# Fitting a nanobody to an acidic helical site on a PAS domain

The site on this PAS domain-containing protein from Dongia posed a problem of mixed chemistry. Its helices carried carboxylates, histidines and threonines, with hydrophobic side chains on neighbouring strands and loops. A nanobody had to cover that surface while replacing the hydrogen bonds its polar groups would otherwise make with water. All structures and outcomes here came from structure prediction, so real binding may differ.

Target sequence: MTAWADLSRSRSARVKALDAWWQSCAGDSLPDRADFDPSTFTPLLPFLLLSEVEQPFRLRYRLIGTAVRDVAGSNFAGRYLDEILPNSAEEEPWLDHYHTAYETARPLYGSCRIRTLSGGHTEYEFGIWPLGHRQGAHQDVAPIGAEAVRQFIGLEDYGDWRGRVRPLRDELADWQYALQAGAGATAPRLPR

Starting nanobody: QVQLQESGGGLVQPGGSLRLSCAASGSILSRSIQGWYRQVPGKERELVATISSSGFTIFADSARGRFTISRGNAKNTVYLQMNNLKPEDTAVYYCWSTKYKGRITKTWGQGTQVTVSS

Computed backbone of the complex, before any changes:
Amino acid sequence: MTAWADLSRSRSARVKALDAWWQSCAGDSLPDRADFDPSTFTPLLPFLLLSEVEQPFRLRYRLIGTAVRDVAGSNFAGRYLDEILPNSAEEEPWLDHYHTAYETARPLYGSCRIRTLSGGHTEYEFGIWPLGHRQGAHQDVAPIGAEAVRQFIGLEDYGDWRGRVRPLRDELADWQYALQAGAGATAPRLPR
Amino acid sequence: QVQLQESGGGLVQPGGSLRLSCAASGSILSRSIQGWYRQVPGKERELVATISSSGFTIFADSARGRFTISRGNAKNTVYLQMNNLKPEDTAVYYCWSTKYKGRITKTWGQGTQVTVSS
Repeated sequence: MTAWADLSRSRSARVKALDAWWQSCAGDSLPDRADFDPSTFTPLLPFLLLSEVEQPFRLRYRLIGTAVRDVAGSNFAGRYLDEILPNSAEEEPWLDHYHTAYETARPLYGSCRIRTLSGGHTEYEFGIWPLGHRQGAHQDVAPIGAEAVRQFIGLEDYGDWRGRVRPLRDELADWQYALQAGAGATAPRLPR
Repeated sequence: QVQLQESGGGLVQPGGSLRLSCAASGSILSRSIQGWYRQVPGKERELVATISSSGFTIFADSARGRFTISRGNAKNTVYLQMNNLKPEDTAVYYCWSTKYKGRITKTWGQGTQVTVSS
């Protein structure tokens, strides 16, 4: 798994489309989830992840797109990121990526390898975009930096995933194991 | 307990360079997110540069292209190389480190003054 902060390294049209939305809403404050219109971005919805950030930092998924669920082999909405990762360890790339995006309040992009049904690997691109909370004109001074981050919108561009990508859920492996094949980590998943 | 100590600050002319160092007591740097904030008196701290635990870097727009951040491999030290310094870079520079181990532990240094003036 490789991550970067410069969109110019990204090739995914889906990542670029969501980034253009985020950039159009960003200013002195982070975009709010309410600024995102799902009907405008219907082709992206299967690839989206929505999550909430708790204080002190902990990330909980709220919505997982159908492509993400199919690739993972389960719906992990309602679960914490640290519960679905192999070791909940600091060395896990997803935890590092979300933690970094939280601390910087900036988008993060990257690519990851995933297993195919043919037994090889292919790459998918992803993006992680921090969201804030700007509702209420009578709010106190808005938080700055990491504490301004209330949610994330993520995108994992699996392309035409159906029938080409091996589901991560099986008897011996977690979805994170296949996503982390180049990084060497396996995540156990809790039953539902 | 972890402590961070900045060094390398000082007075420099516009266009000059400085290298800030952040030394940690203990072994937190190998698995931590680390970086630099700066603060002008009367203003809030602003991010300058971040290096992730995996080693990729993020810069504030004002620092991009002029500053680099690096980590000593087996050492507990993070460096900020600042080139082409401008009067607007005058601030107290704070090293910080965060580590996630079931919870976030964040540590700040005491700060080092950087002054860019002719």

Numbering ran sequentially along each chain, without an antibody scheme. Each round mutated the working design, meaning the best so far, and was compared with it.

## CDR3 and CDR1 at the helix face

Round 1 made T98S in CDR3, which was predicted to improve binding greatly. The threonine had hydrogen-bonded to target H99 and rested against it. Serine kept that bond and added both a hydrogen bond and close contact with target E103, which binder I33 now touched too. Dropping the methyl group probably gave the hydroxyl room to reach both partners. S98 entered the working design.

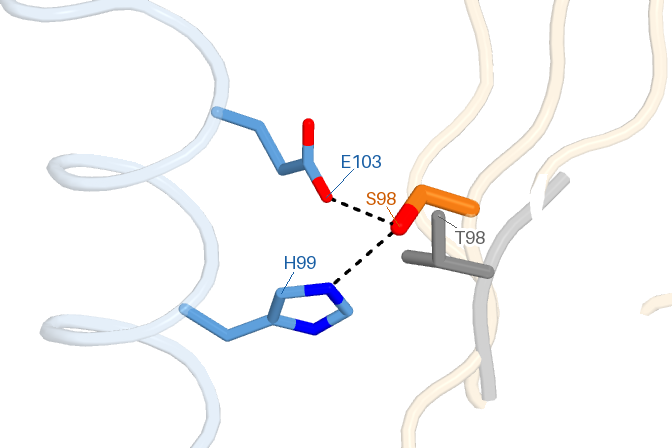
T98S beside target H99 and E103, with the old side chain in gray, the new one in orange and target residues in blue. In every panel, a dashed line is a polar contact in that particular model; the discussion ignores those that don't recur across predictions.

Q34V in CDR1, round 2, left predicted binding essentially unchanged. Neither glutamine nor valine made a consistent contact with the target, so the change in polarity had little to act on there. Q34 stayed.

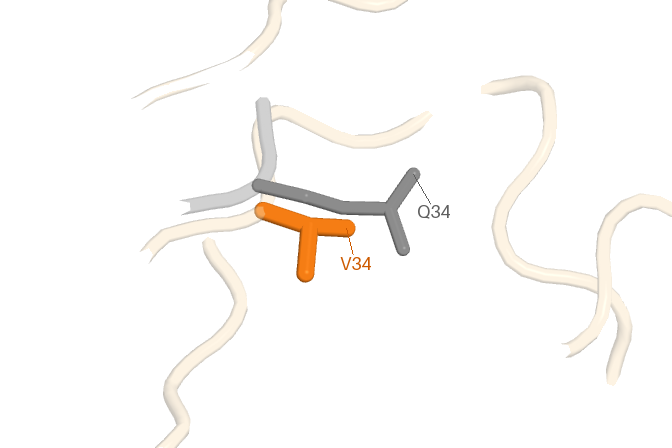
Q34V, with no target residue near enough to be drawn.

## Around target D96 and T100

In round 3, S54R+S98N was predicted to impair binding severely. Binder S54 in CDR2 had hydrogen-bonded to target D96 through backbone and side chain, while S98 had bridged target H99 and E103. The variant could not be placed reliably, so there were no new contacts to read. Both mutations replaced a small hydroxyl with something larger, and this round alone could not separate them. Neither was kept.

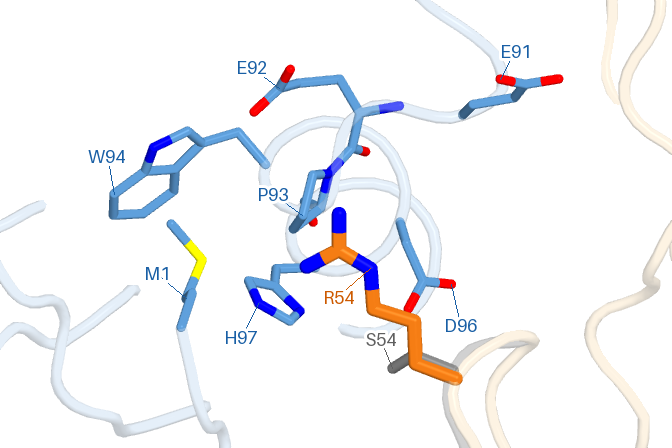
S54R laid onto the earlier design's pose, with target residues including E91, P93, D96 and H97.

Round 4, S52Y in CDR2, was also predicted to impair binding severely. The serine had hydrogen-bonded to target D96, and with tyrosine no dependable complex emerged. Tyrosine has a hydroxyl too, but at the far end of a rigid ring, which probably could not fit where serine sat. S52 remained.

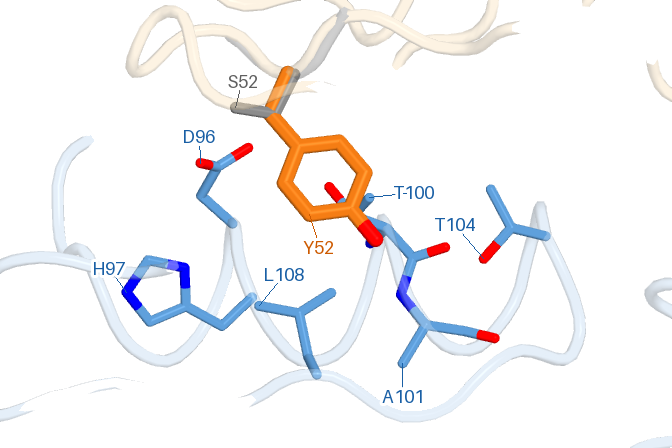
S52Y laid onto the earlier design's pose, with target residues including D96, H97, T100 and T104.

A large predicted impairment followed I33S in round 5. This CDR1 isoleucine had lain against target H99, T100 and E103, whereas serine only grazed D96 and H99. The nanobody moved, and binder S98 lost its hold on target H99 and E103. New contacts, including a hydrogen bond from binder Y37 to target E103, did not compensate. A nonpolar side chain here apparently helped seat the nanobody, and I33 was retained.

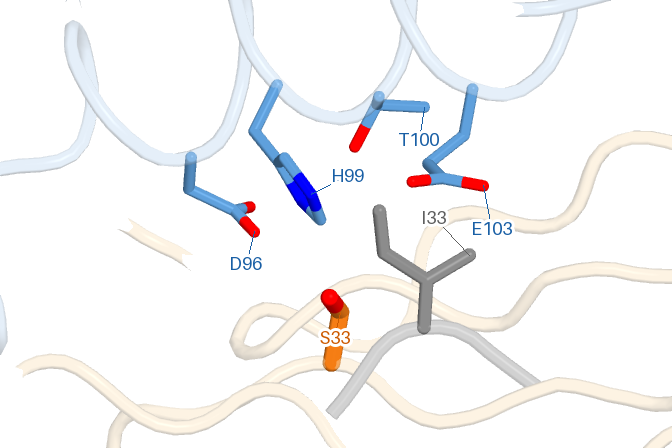
I33S with target D96, H99, T100 and E103.

## The loops bordering the helices

Round 6 introduced R103Y in CDR3, with no appreciable change in predicted binding. The arginine had only brushed target P56, and tyrosine found no lasting partner. With little contact to lose, the position seemed indifferent to the swap. R103 stayed.

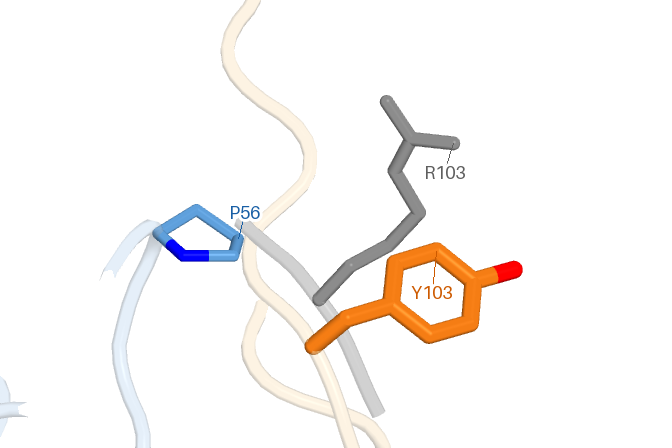
R103Y near target P56.

S54Y+F59Y, round 7, was predicted to bind about as well as the working design. Binder Y54 gave up serine's hydrogen bonds to target D96, but bonded to the backbone of target E91 and lay along E92, P93 and D96. Binder position 59 skimmed target R106 with either ring. Elsewhere, binder R103 settled against target P56 and binder I33 lost contact with target E103. Gains and losses may have cancelled, and neither mutation was adopted.

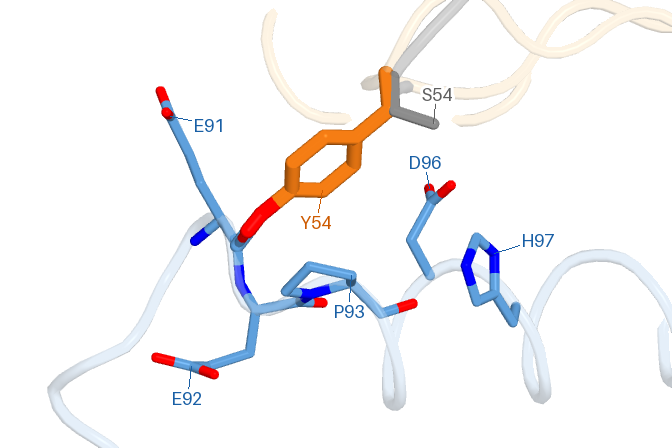
S54Y with target E91, E92, P93, D96 and H97.

Round 8 tested S54R alone, and predicted binding held level. Like tyrosine, arginine traded the D96 hydrogen bonds for one to the target's E91 backbone, resting against E91, P93 and D96. Binder I58 also reached target T100. Position 54 evidently had room for long side chains, which pointed to S98N as the likely source of the loss in round 3. The working design kept S54.

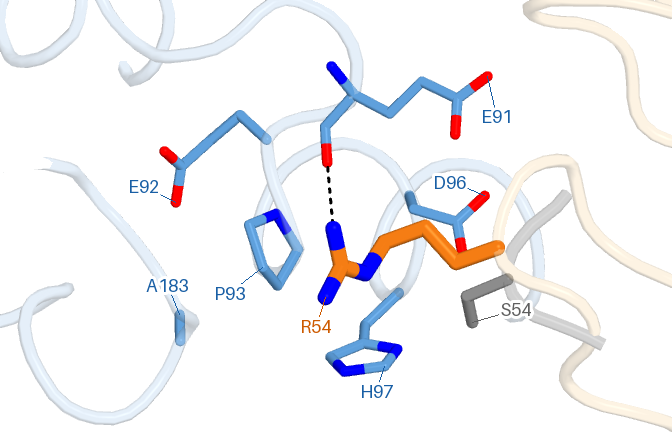
S54R with target residues including E91, E92, P93 and D96.

In round 9, I58V+I104F was predicted to impair binding. Binder V58 in CDR2 still met target T104, as isoleucine had. In CDR3, binder F104 kept target F57 and H99 but lost Y102, and binder Y100 lost F57 and H99, while binder R103 gained target P56. The larger ring may have crowded Y100 out of their shared patch, though the shorter V58 could also have contributed. Both isoleucines stayed.

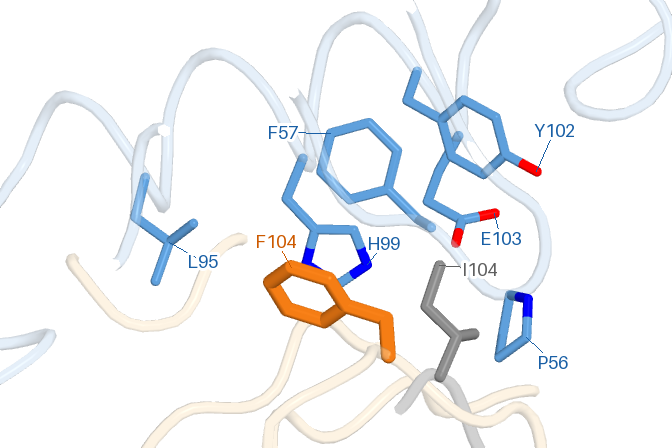
I104F with target residues including F57, L95, H99 and Y102.

## The strand patch, the D96 edge and the E103 region

F56Y+S98T in round 10 was predicted to impair binding heavily. Binder F56 in CDR2 had covered target A3, T100 and L108, and S98 had bonded to target H99 and E103. The variant gave no trustworthy arrangement. Restoring threonine undid the large gain of round 1, which could explain much of the loss. A tyrosine hydroxyl might also have suited the mostly nonpolar patch poorly, but that was not isolated. Both were discarded.

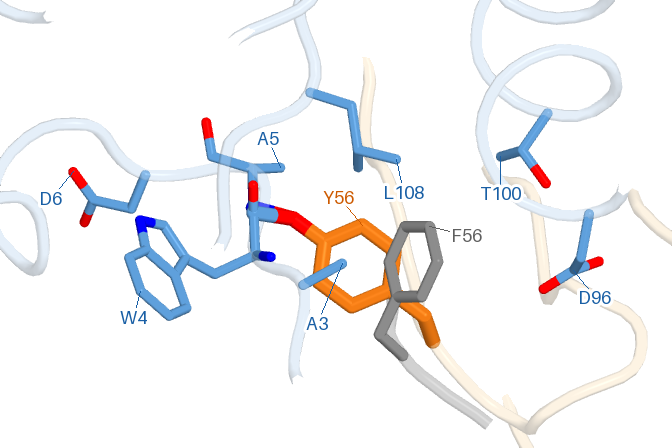
F56Y with target residues including A3, W4, T100 and L108.

Round 11, S53P in CDR2, made little difference to predicted binding. Serine had bonded to target D96 through backbone and side chain, whereas proline, lacking both an amide hydrogen and a hydroxyl, simply leaned on it. Binder S52 and S54 also lost their hydrogen bonds to that aspartate, S54 only its side-chain one. The contacts did not explain why this cost so little. S53 was kept.

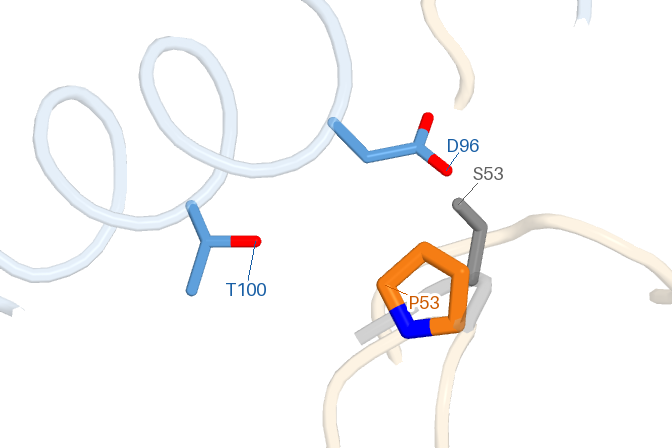
S53P beside target D96 and T100.

With R103V in round 12, predicted binding again stayed about the same. Arginine's faint contact with target P56 disappeared, and valine made no stable replacement. As with tyrosine, this suggested that binder position 103 contributed little. The working design was unchanged.

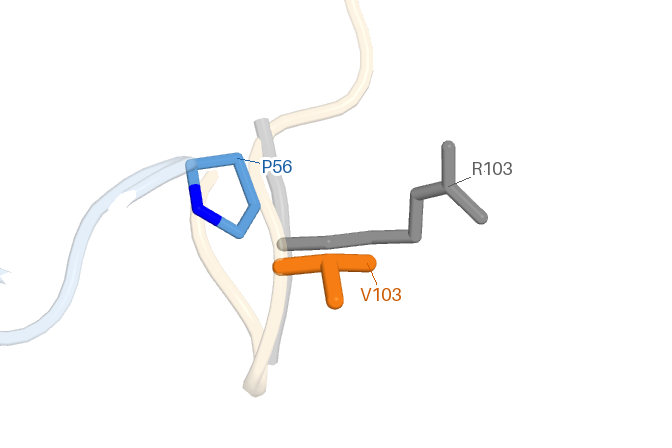
R103V near target P56.

Round 13's S53H was predicted neither to improve nor to impair binding. Histidine kept the backbone hydrogen bond to target D96 and lost the side-chain one. Together with the proline result, this implied that the serine hydroxyl was dispensable. The mutation was not carried forward.

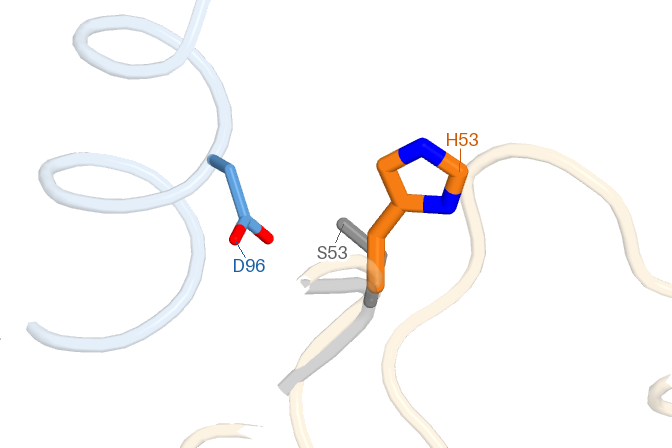
S53H beside target D96.

F56I, in round 14, was predicted to improve binding. Phenylalanine had touched target A3, T100 and L108. Isoleucine kept A3 and L108, released T100 and reached W4, so its contacts lay wholly on nonpolar strand residues. A compact, branched side chain probably fitted that patch better than a flat ring. I56 joined the working design.

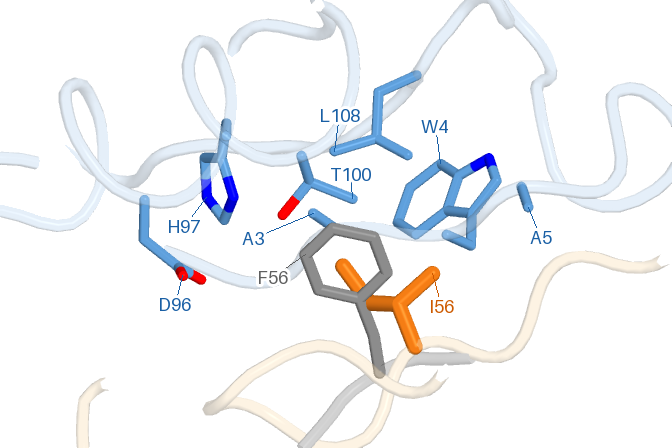
F56I with target residues including A3, W4, T100 and L108.

Round 15 brought T50H in CDR2 and a predicted impairment of binding. Threonine had sat against target T104, and histidine touched E103 as well. Binder Y100 gained a hydrogen bond to target D82, but binder L47 lost target T104 and binder I58 lost target R106. The imidazole may have been too bulky, displacing its neighbours despite making more contact itself. T50 stayed.

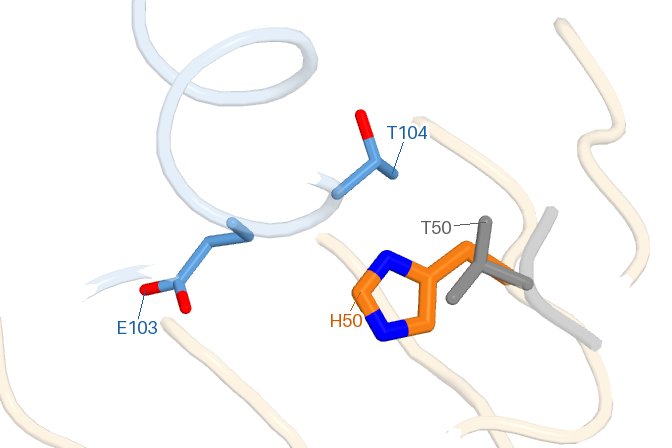
T50H with target E103 and T104.

In round 16, I33V+S53I was predicted to improve binding. Binder V33 kept target H99 but no longer reached T100 or E103. Binder I53 replaced serine's side-chain hydrogen bond to target D96 with a backbone bond and close contact. Binder R31 lost its packing against target E90, and binder I58 lost target R106. Unlike serine in round 5, valine preserved a nonpolar surface at 33, while isoleucine may have fitted more snugly against D96. Neither could be credited separately, and both were adopted.

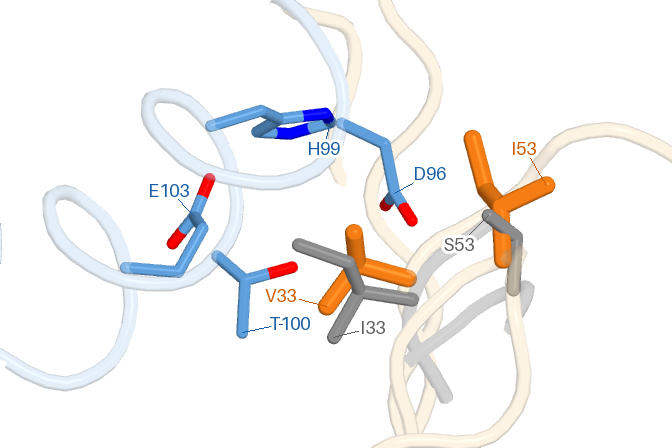
I33V+S53I with target D96, H99, T100 and E103.

## What the site favored

The best design overall carried I33V+S53I+F56I+T98S. It was predicted to bind far better than the starting nanobody, with a confidently modelled interface.

Final nanobody: QVQLQESGGGLVQPGGSLRLSCAASGSILSRSVQGWYRQVPGKERELVATISISGITIFADSARGRFTISRGNAKNTVYLQMNNLKPEDTAVYYCWSSKYKGRITKTWGQGTQVTVSS

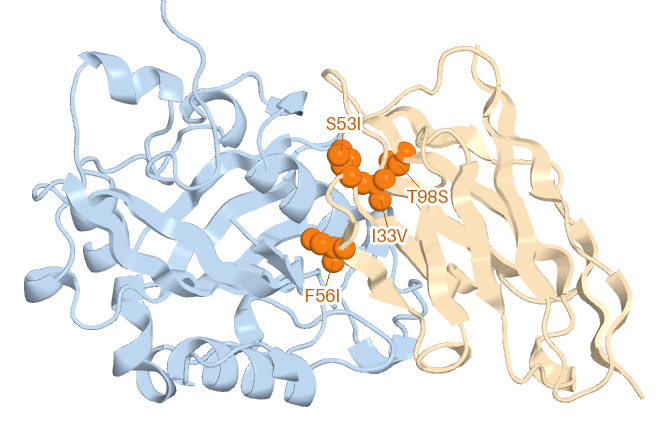
The whole final complex, with the target in pale blue, the nanobody in pale orange and side chains that differ from the start as orange spheres.

The predictions favored a small hydroxyl at binder position 98, where serine bridged target H99 and E103, supported by binder W96 against E103 and a salt bridge from binder K106. They also favored aliphatic side chains nearby: valine or isoleucine at binder 33 against target H99, and isoleucine at 56 on target A3 and L108. Binder I58 covered target A5, T104 and L108, while binder Y100 and I104 shared target F57 and H99.

Target D96 was held by hydrogen bonds from CDR2, largely through its backbone, and binder positions 53 and 54 accepted varied side chains. Binder positions 34 and 103 offered little leverage with the residues tried. The predictions argued against extra bulk at binder 50, 52 and 98, serine at 33, and the I58V+I104F combination. More contact from one side chain was no advantage when its neighbours lost theirs.